The surface covered by this nanobody is made of loops and nearby helices on a CoA-binding domain-containing protein from Negativicoccus succinicivorans. It is chemically mixed, with glycines, prolines, valines and a phenylalanine lying among charged side chains.

Target sequence: MTVQEALQKKVWAVVGATPKPEKFGYKVYTVLKKNDYEVYPVHPNATEIDGSPVYHSVLDLPVVPDVVDLVVGEEPGLKAVAECAEKGVKTMWFQPGADTPRVLEAAKNAGINVIQDCVLVRL

Starting nanobody: QLQLVESGGGLVQAGGSLRLSCTASGSTGRMGWFRQGPGKEREFVAYINADGSSTYYADSVKGRFTISRDNAKNTLYLQMNSLKSEDTAVYYCAAFVVDDDEIDIVWGKGTRVTVSS

All structures and binding changes here are computed rather than measured, the outcomes reflecting how a prediction model rates each variant's interface. Numbering is sequential along each chain and follows no antibody scheme.

At the start, binder F44, Y47 and Y56 gather around target V121, while binder F96, I103 and I105, in the long third loop, meet target F24. Each step alters the running best, initially this starting nanobody.

The first step, D104E, leaves predicted binding essentially unchanged. Binder D104, in the long loop, rests against target K23 and forms a salt bridge with it. Glutamate, longer by a methylene, keeps the bridge without the packing, so either acid seems to serve about equally. The starting design remains the running best.

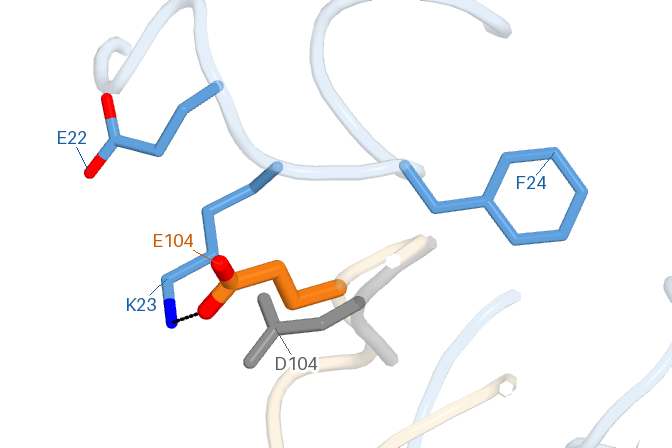
D104E is shown near target E22, K23 and F24, with the old side chain gray, the new one orange and target residues blue. These views use one predicted model apiece and draw its polar contacts as dashes; the discussion ignores those that don't recur across predictions.

R30S, in the binder's first loop, is predicted to strengthen binding. The arginine lies against target P96 and pairs with target D99, whereas serine only grazes target G97 and D99. New contacts appear elsewhere: binder Y47 and S54 hydrogen-bond to target D99 and Q116, respectively, and binder D59 forms a salt bridge with target R122. Removing a bulky side chain may let the surrounding surface settle, repaying the loss of its ion pair. R30S is carried forward.

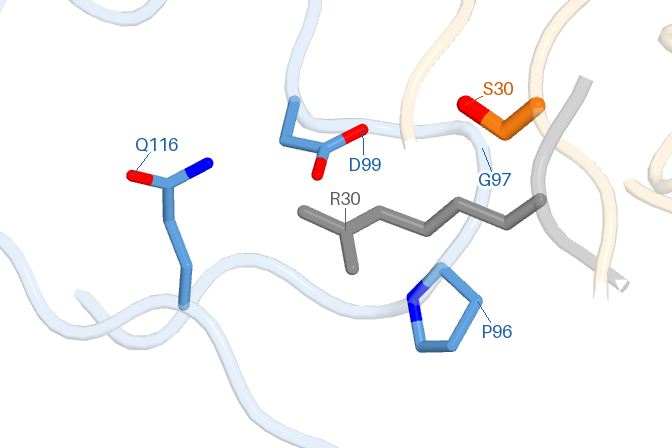
R30S is shown with target P96, G97, D99 and Q116.

With F96L, at the base of the long loop, the modelled interface deteriorates. Leucine touches target F24 and P96, as the phenylalanine does, but offers a smaller, nonaromatic surface. The bonds just gained by binder Y47, S54 and D59 disappear, and new contacts with target K23 and K27 apparently do not compensate. The ring may help to seat the wider interface, and it stays.

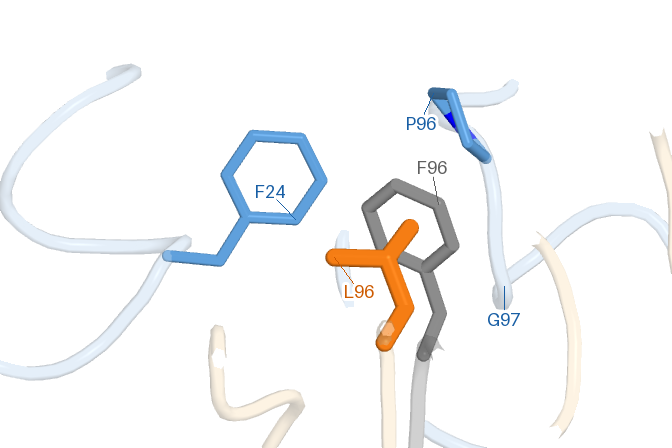
F96L is shown beside target F24, P96 and G97.

F96D, at the same position, is expected to reduce affinity sharply. The binder can no longer be placed reliably, so there are no new contacts to interpret. A plausible cause is that a short, strongly hydrated carboxylate is costly to bury against target F24 and P96 and replaces little of the ring's surface. The running best is unchanged.

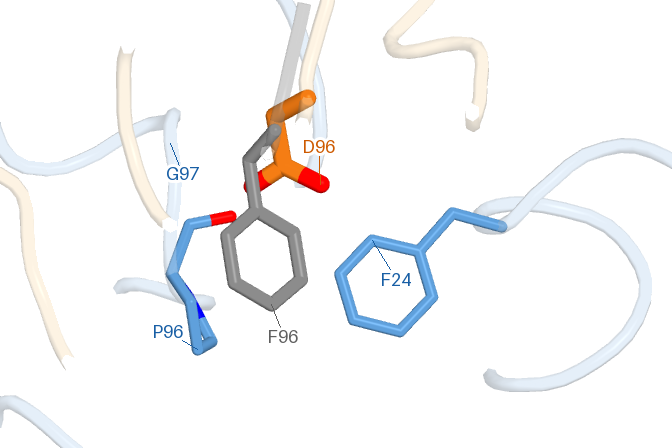
F96D is shown with target F24, P96 and G97.

The next step combines A50S and D104S, and predicted binding is improved. In the binder's second loop, A50 has no consistent partner, and its serine replacement only brushes target T100 and P101. Binder S104 trades the aspartate's salt bridge and packing for a hydrogen bond to the same target K23. A neutral polar group thus seems sufficient beside this lysine, although neither substitution can be credited alone. Both join R30S in the running best.

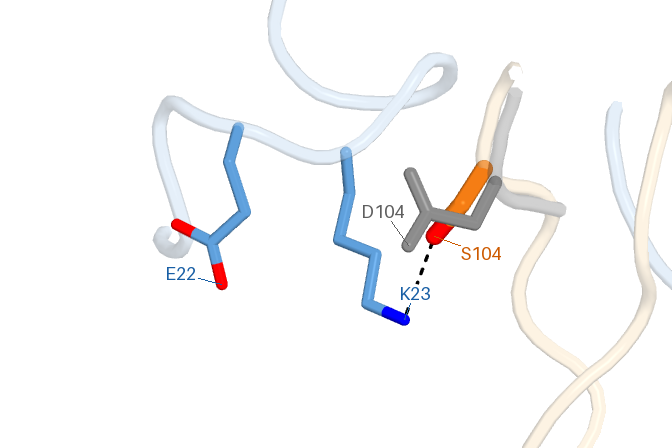
D104S is shown near target E22 and K23.

N49Q lengthens an amide in the second loop and is expected to hurt. Both asparagine and glutamine hydrogen-bond to the backbone of target D99. Glutamine also presses against that residue, and a hydrogen bond that binder S30 makes to it in the running best is lost. The extra methylene may crowd a polar arrangement that already fits, so N49 is retained.

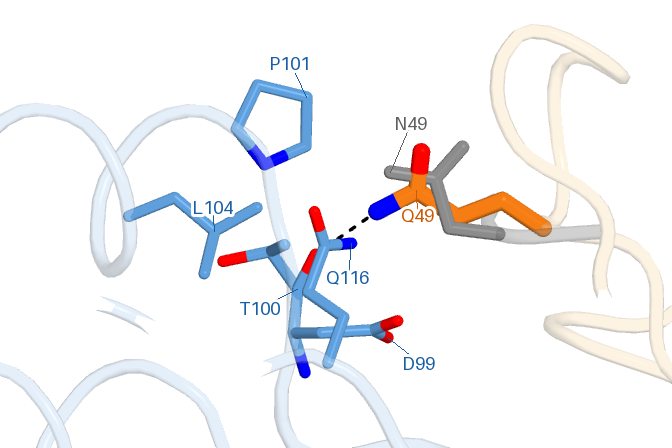
N49Q is shown with target D99, T100, P101 and Q116.

Predicted binding is reduced by F96R. Arginine preserves the ring's contacts with target F24 and P96 and also reaches target G97. Binder S30, however, switches its hydrogen bond from target D99 to the backbone of target G97, and binder S104 releases target K23. Arginine's hydrocarbon stem and flat tip may partly imitate a ring, as aspartate cannot, but they bring charge into a nonpolar spot. The substitution is dropped.

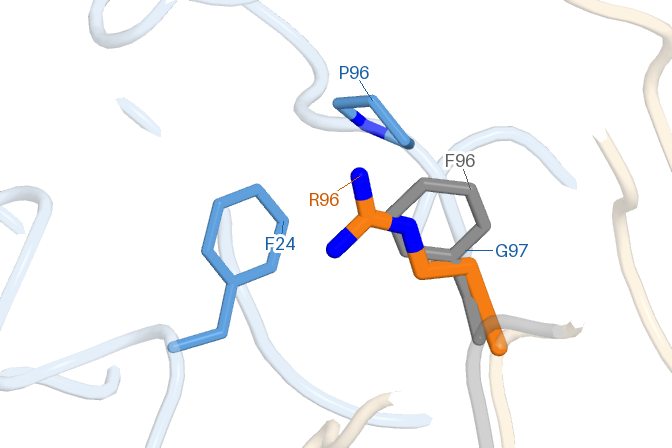
F96R is shown beside target F24, P96 and G97.

S30T adds a methyl group in the first loop and is predicted to weaken binding. Threonine keeps serine's hydrogen bond to target D99, adds another to the backbone of target G97, and lies against target P96 and D99. Meanwhile, binder Y47 loses its hold on target G97 and D99. As with arginine here, the larger residue seems to make its own contacts at a neighbor's expense. Serine stays.

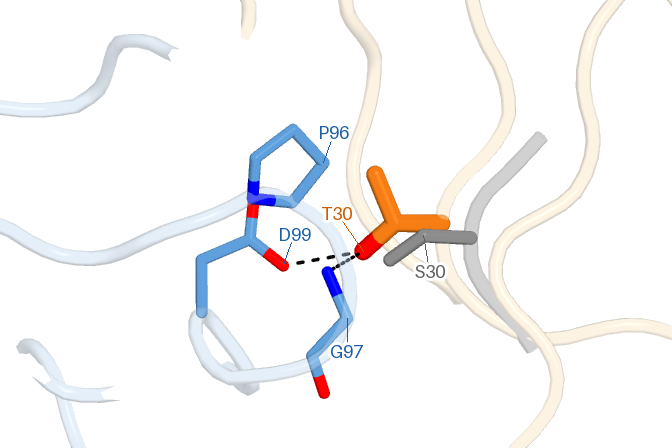
S30T is shown with target P96, G97 and D99.

When D51L and V98T are made together, the modelled interface deteriorates markedly. Binder D51, in the second loop, sits against target P101, which leucine scarcely reaches. In the long loop, threonine maintains valine's contact with target G73. Binder Y47 also loses its hydrogen bond to the backbone of target G97. These modest changes explain neither the size of the setback nor which substitution causes it, and neither is kept.

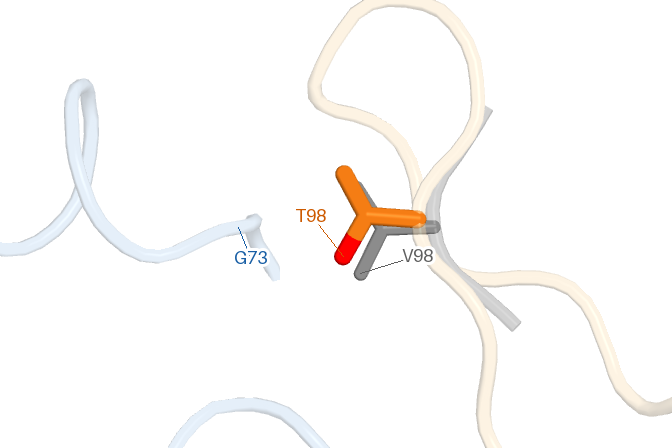
V98T is shown next to target G73.

S54R, at the end of the second loop, is expected to enhance affinity. Serine offers only a hydrogen bond to target Q116. Arginine lies along that residue, bonds to its backbone and forms a salt bridge with target D117, so both its length and its charge appear useful. Binder F44 gains packing against target P96 and C118, and binder Y56 bonds to the backbone of target C118, although binder Y47 and Y56 give up some other contacts. R54 enters the running best.

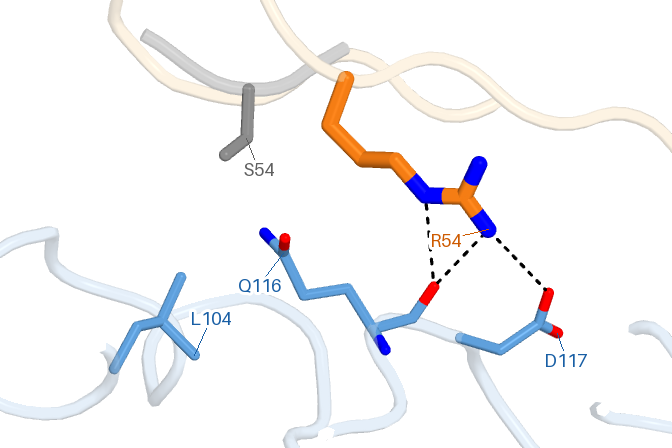
S54R is shown with target L104, Q116 and D117.

The pair Y56K and I103F is predicted to weaken binding greatly. Binder Y56, on the strand after the second loop, covers target D117, C118 and V121, while lysine retains only the valine contact. Binder I103 nestles among target F24, V71, V72, G97 and A98, with a main-chain hydrogen bond to F24; phenylalanine keeps only the packing against F24. The binder shifts, and its F44 loses contact with target P96, C118 and V121. The new ring may be too large for the pocket, but the two effects cannot be separated, and both substitutions are discarded.

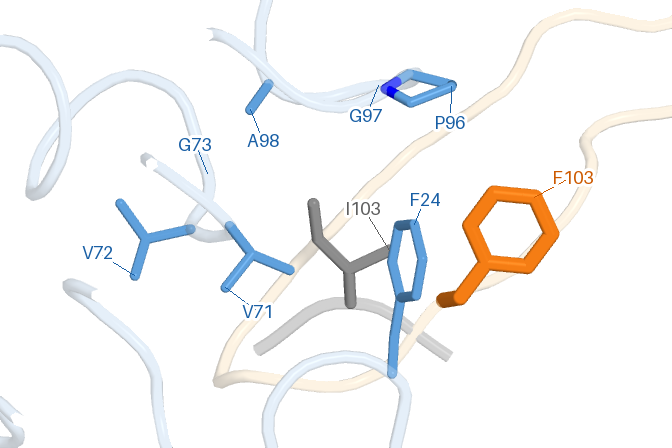
I103F is shown among target F24, V71, V72, G97 and A98.

Y56R, made alone, is expected to hurt considerably. Arginine forms a salt bridge with target D117 and bonds to the backbone of target Q116, abandoning tyrosine's contacts with target C118 and V121. Binder R54 loses those very bonds to Q116 and D117, suggesting that the arginines compete. The new positive charge also sits near target R122, where repulsion is likely. The running best keeps its tyrosine.

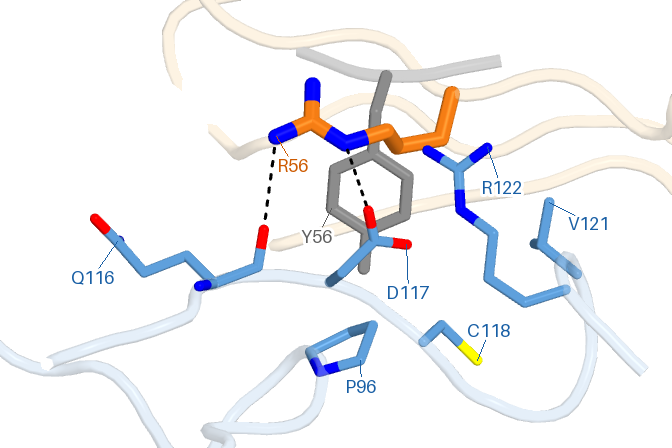
Y56R is shown with target Q116, D117, C118, V121 and R122.

With I103D in the long loop, predicted binding is greatly reduced. Aspartate makes hydrogen bonds and packing contacts with target K23 and F24 but leaves the pocket of target V71, V72, G97 and A98. The binder moves, and its F44 and Y56 lose contacts with target C118. The charged group probably favors polar partners over the nonpolar hollow that isoleucine fills. I103 is retained.

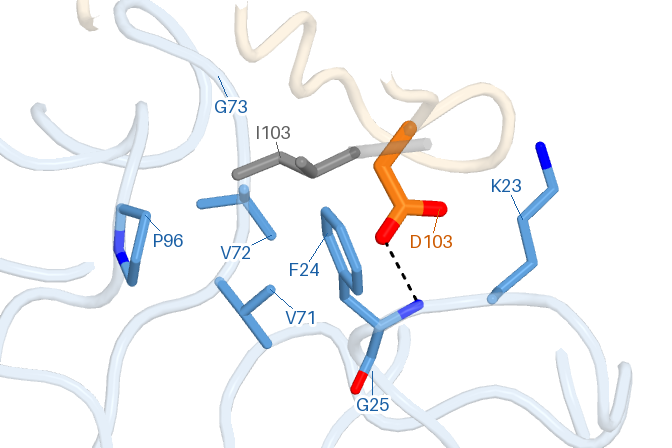
I103D is shown near target K23, F24, V71 and V72.

I103N puts a neutral amide at the same position, and the modelled interface deteriorates severely. No dependable arrangement of the complex emerges. Since asparagine carries no charge, the problem it shares with aspartate is more likely the loss of isoleucine's hydrophobic bulk. The substitution is set aside.

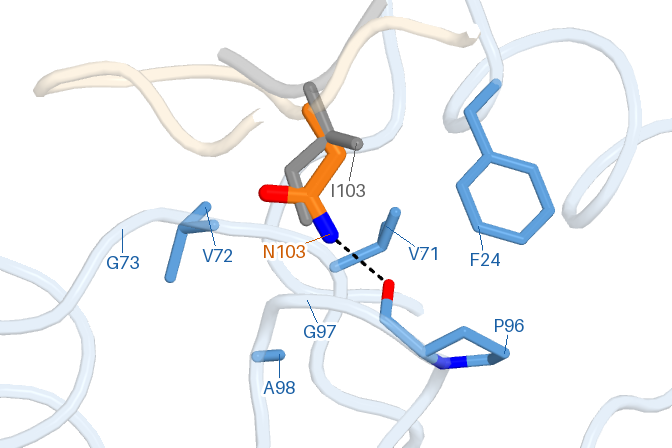
I103N is shown with target F24, V71, V72, G97 and A98.

Y47S, in the framework before the second loop, is expected to reduce affinity substantially. Tyrosine lays its ring on target P96 and hydrogen-bonds to target D99, whereas serine hardly reaches the proline. Binder F44 also loses target P96, binder R54 its salt bridge, and binder Y56 its bond to target C118. The tyrosine appears to brace this whole side of the interface, and it remains.

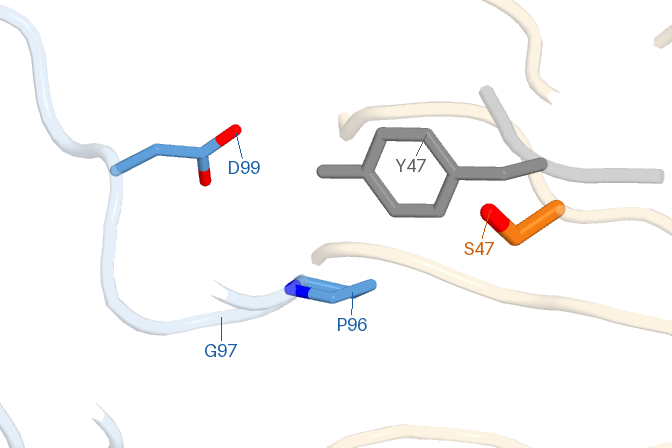
Y47S is shown beside target P96, G97 and D99.

Together, the long-loop substitutions D101N and I103L are predicted to weaken binding. Binder N101 still touches target P76 but lacks the aspartate's main-chain hydrogen bond to target G73. Leucine stays among target V71, V72, G97 and A98 but loses both packing and backbone pairing with target F24. Binder F44 and Y56 lose contacts too. Even conservative changes can apparently disturb the loop's backbone alignment, though the share of each is unknown. Neither is carried forward.

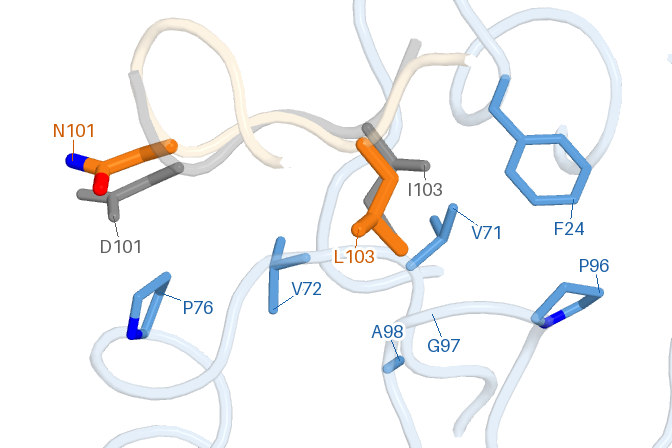
I103L and D101N are shown with target F24, V71, V72, P76, G97 and A98.

Combining Y56H with F96M is expected to hurt badly. Histidine only skims target Q116, D117 and R122, without tyrosine's grip on target C118 and V121. Methionine still meets target F24 and P96, as phenylalanine does. Binder F44 loses packing, and binder Y47 its bond to target D99. A smaller ring and a flexible chain may support the interface less well, but this step isolates neither, and both are rejected.

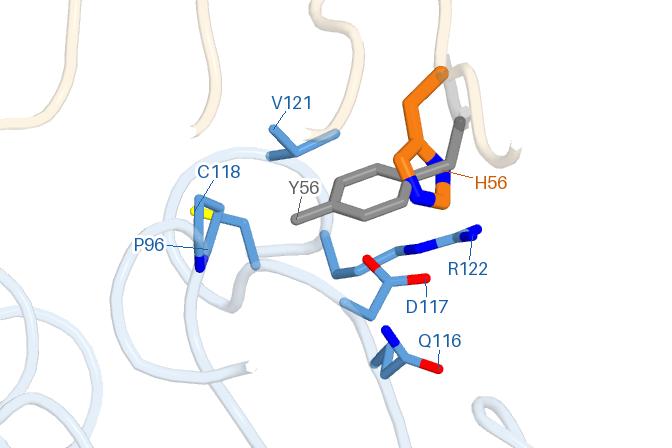
Y56H is shown near target Q116, D117, C118, V121 and R122.

The best design overall carries R30S, A50S, S54R and D104S. Its predicted binding is much improved over the start, and its interface is modelled with confidence.

Final nanobody: QLQLVESGGGLVQAGGSLRLSCTASGSTGSMGWFRQGPGKEREFVAYINSDGSRTYYADSVKGRFTISRDNAKNTLYLQMNSLKSEDTAVYYCAAFVVDDDEISIVWGKGTRVTVSS

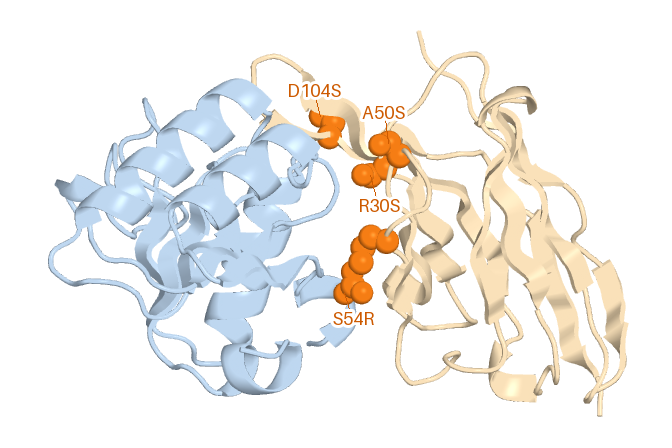
The whole final complex is shown with the target pale blue, the binder pale orange and the side chains that differ from the start as orange spheres.

Against this target, the predictions favor a binder that preserves its closely fitted nonpolar contacts. Binder I103 fills the pocket beside target F24, and binder F96 spans target F24 and P96, while the long loop pairs its backbone with target F24 and G73. The binder's aromatic F44, Y47 and Y56 cover target P96, C118 and V121, with the tyrosines adding hydrogen bonds.

Around these, the predictions favor polar residues of suitable reach: a small serine at binder position 30 and asparagine at 49 beside target D99, arginine at 54 for target Q116 and D117, and serines at 50 and 104, tested only as a pair. They disfavor extra bulk at binder position 30 or 49, short polar side chains at 103, loss of the ring at 47 or 96, and a positive charge at 56, near target R122. A new contact is best judged by what its neighbors gain or lose along with it.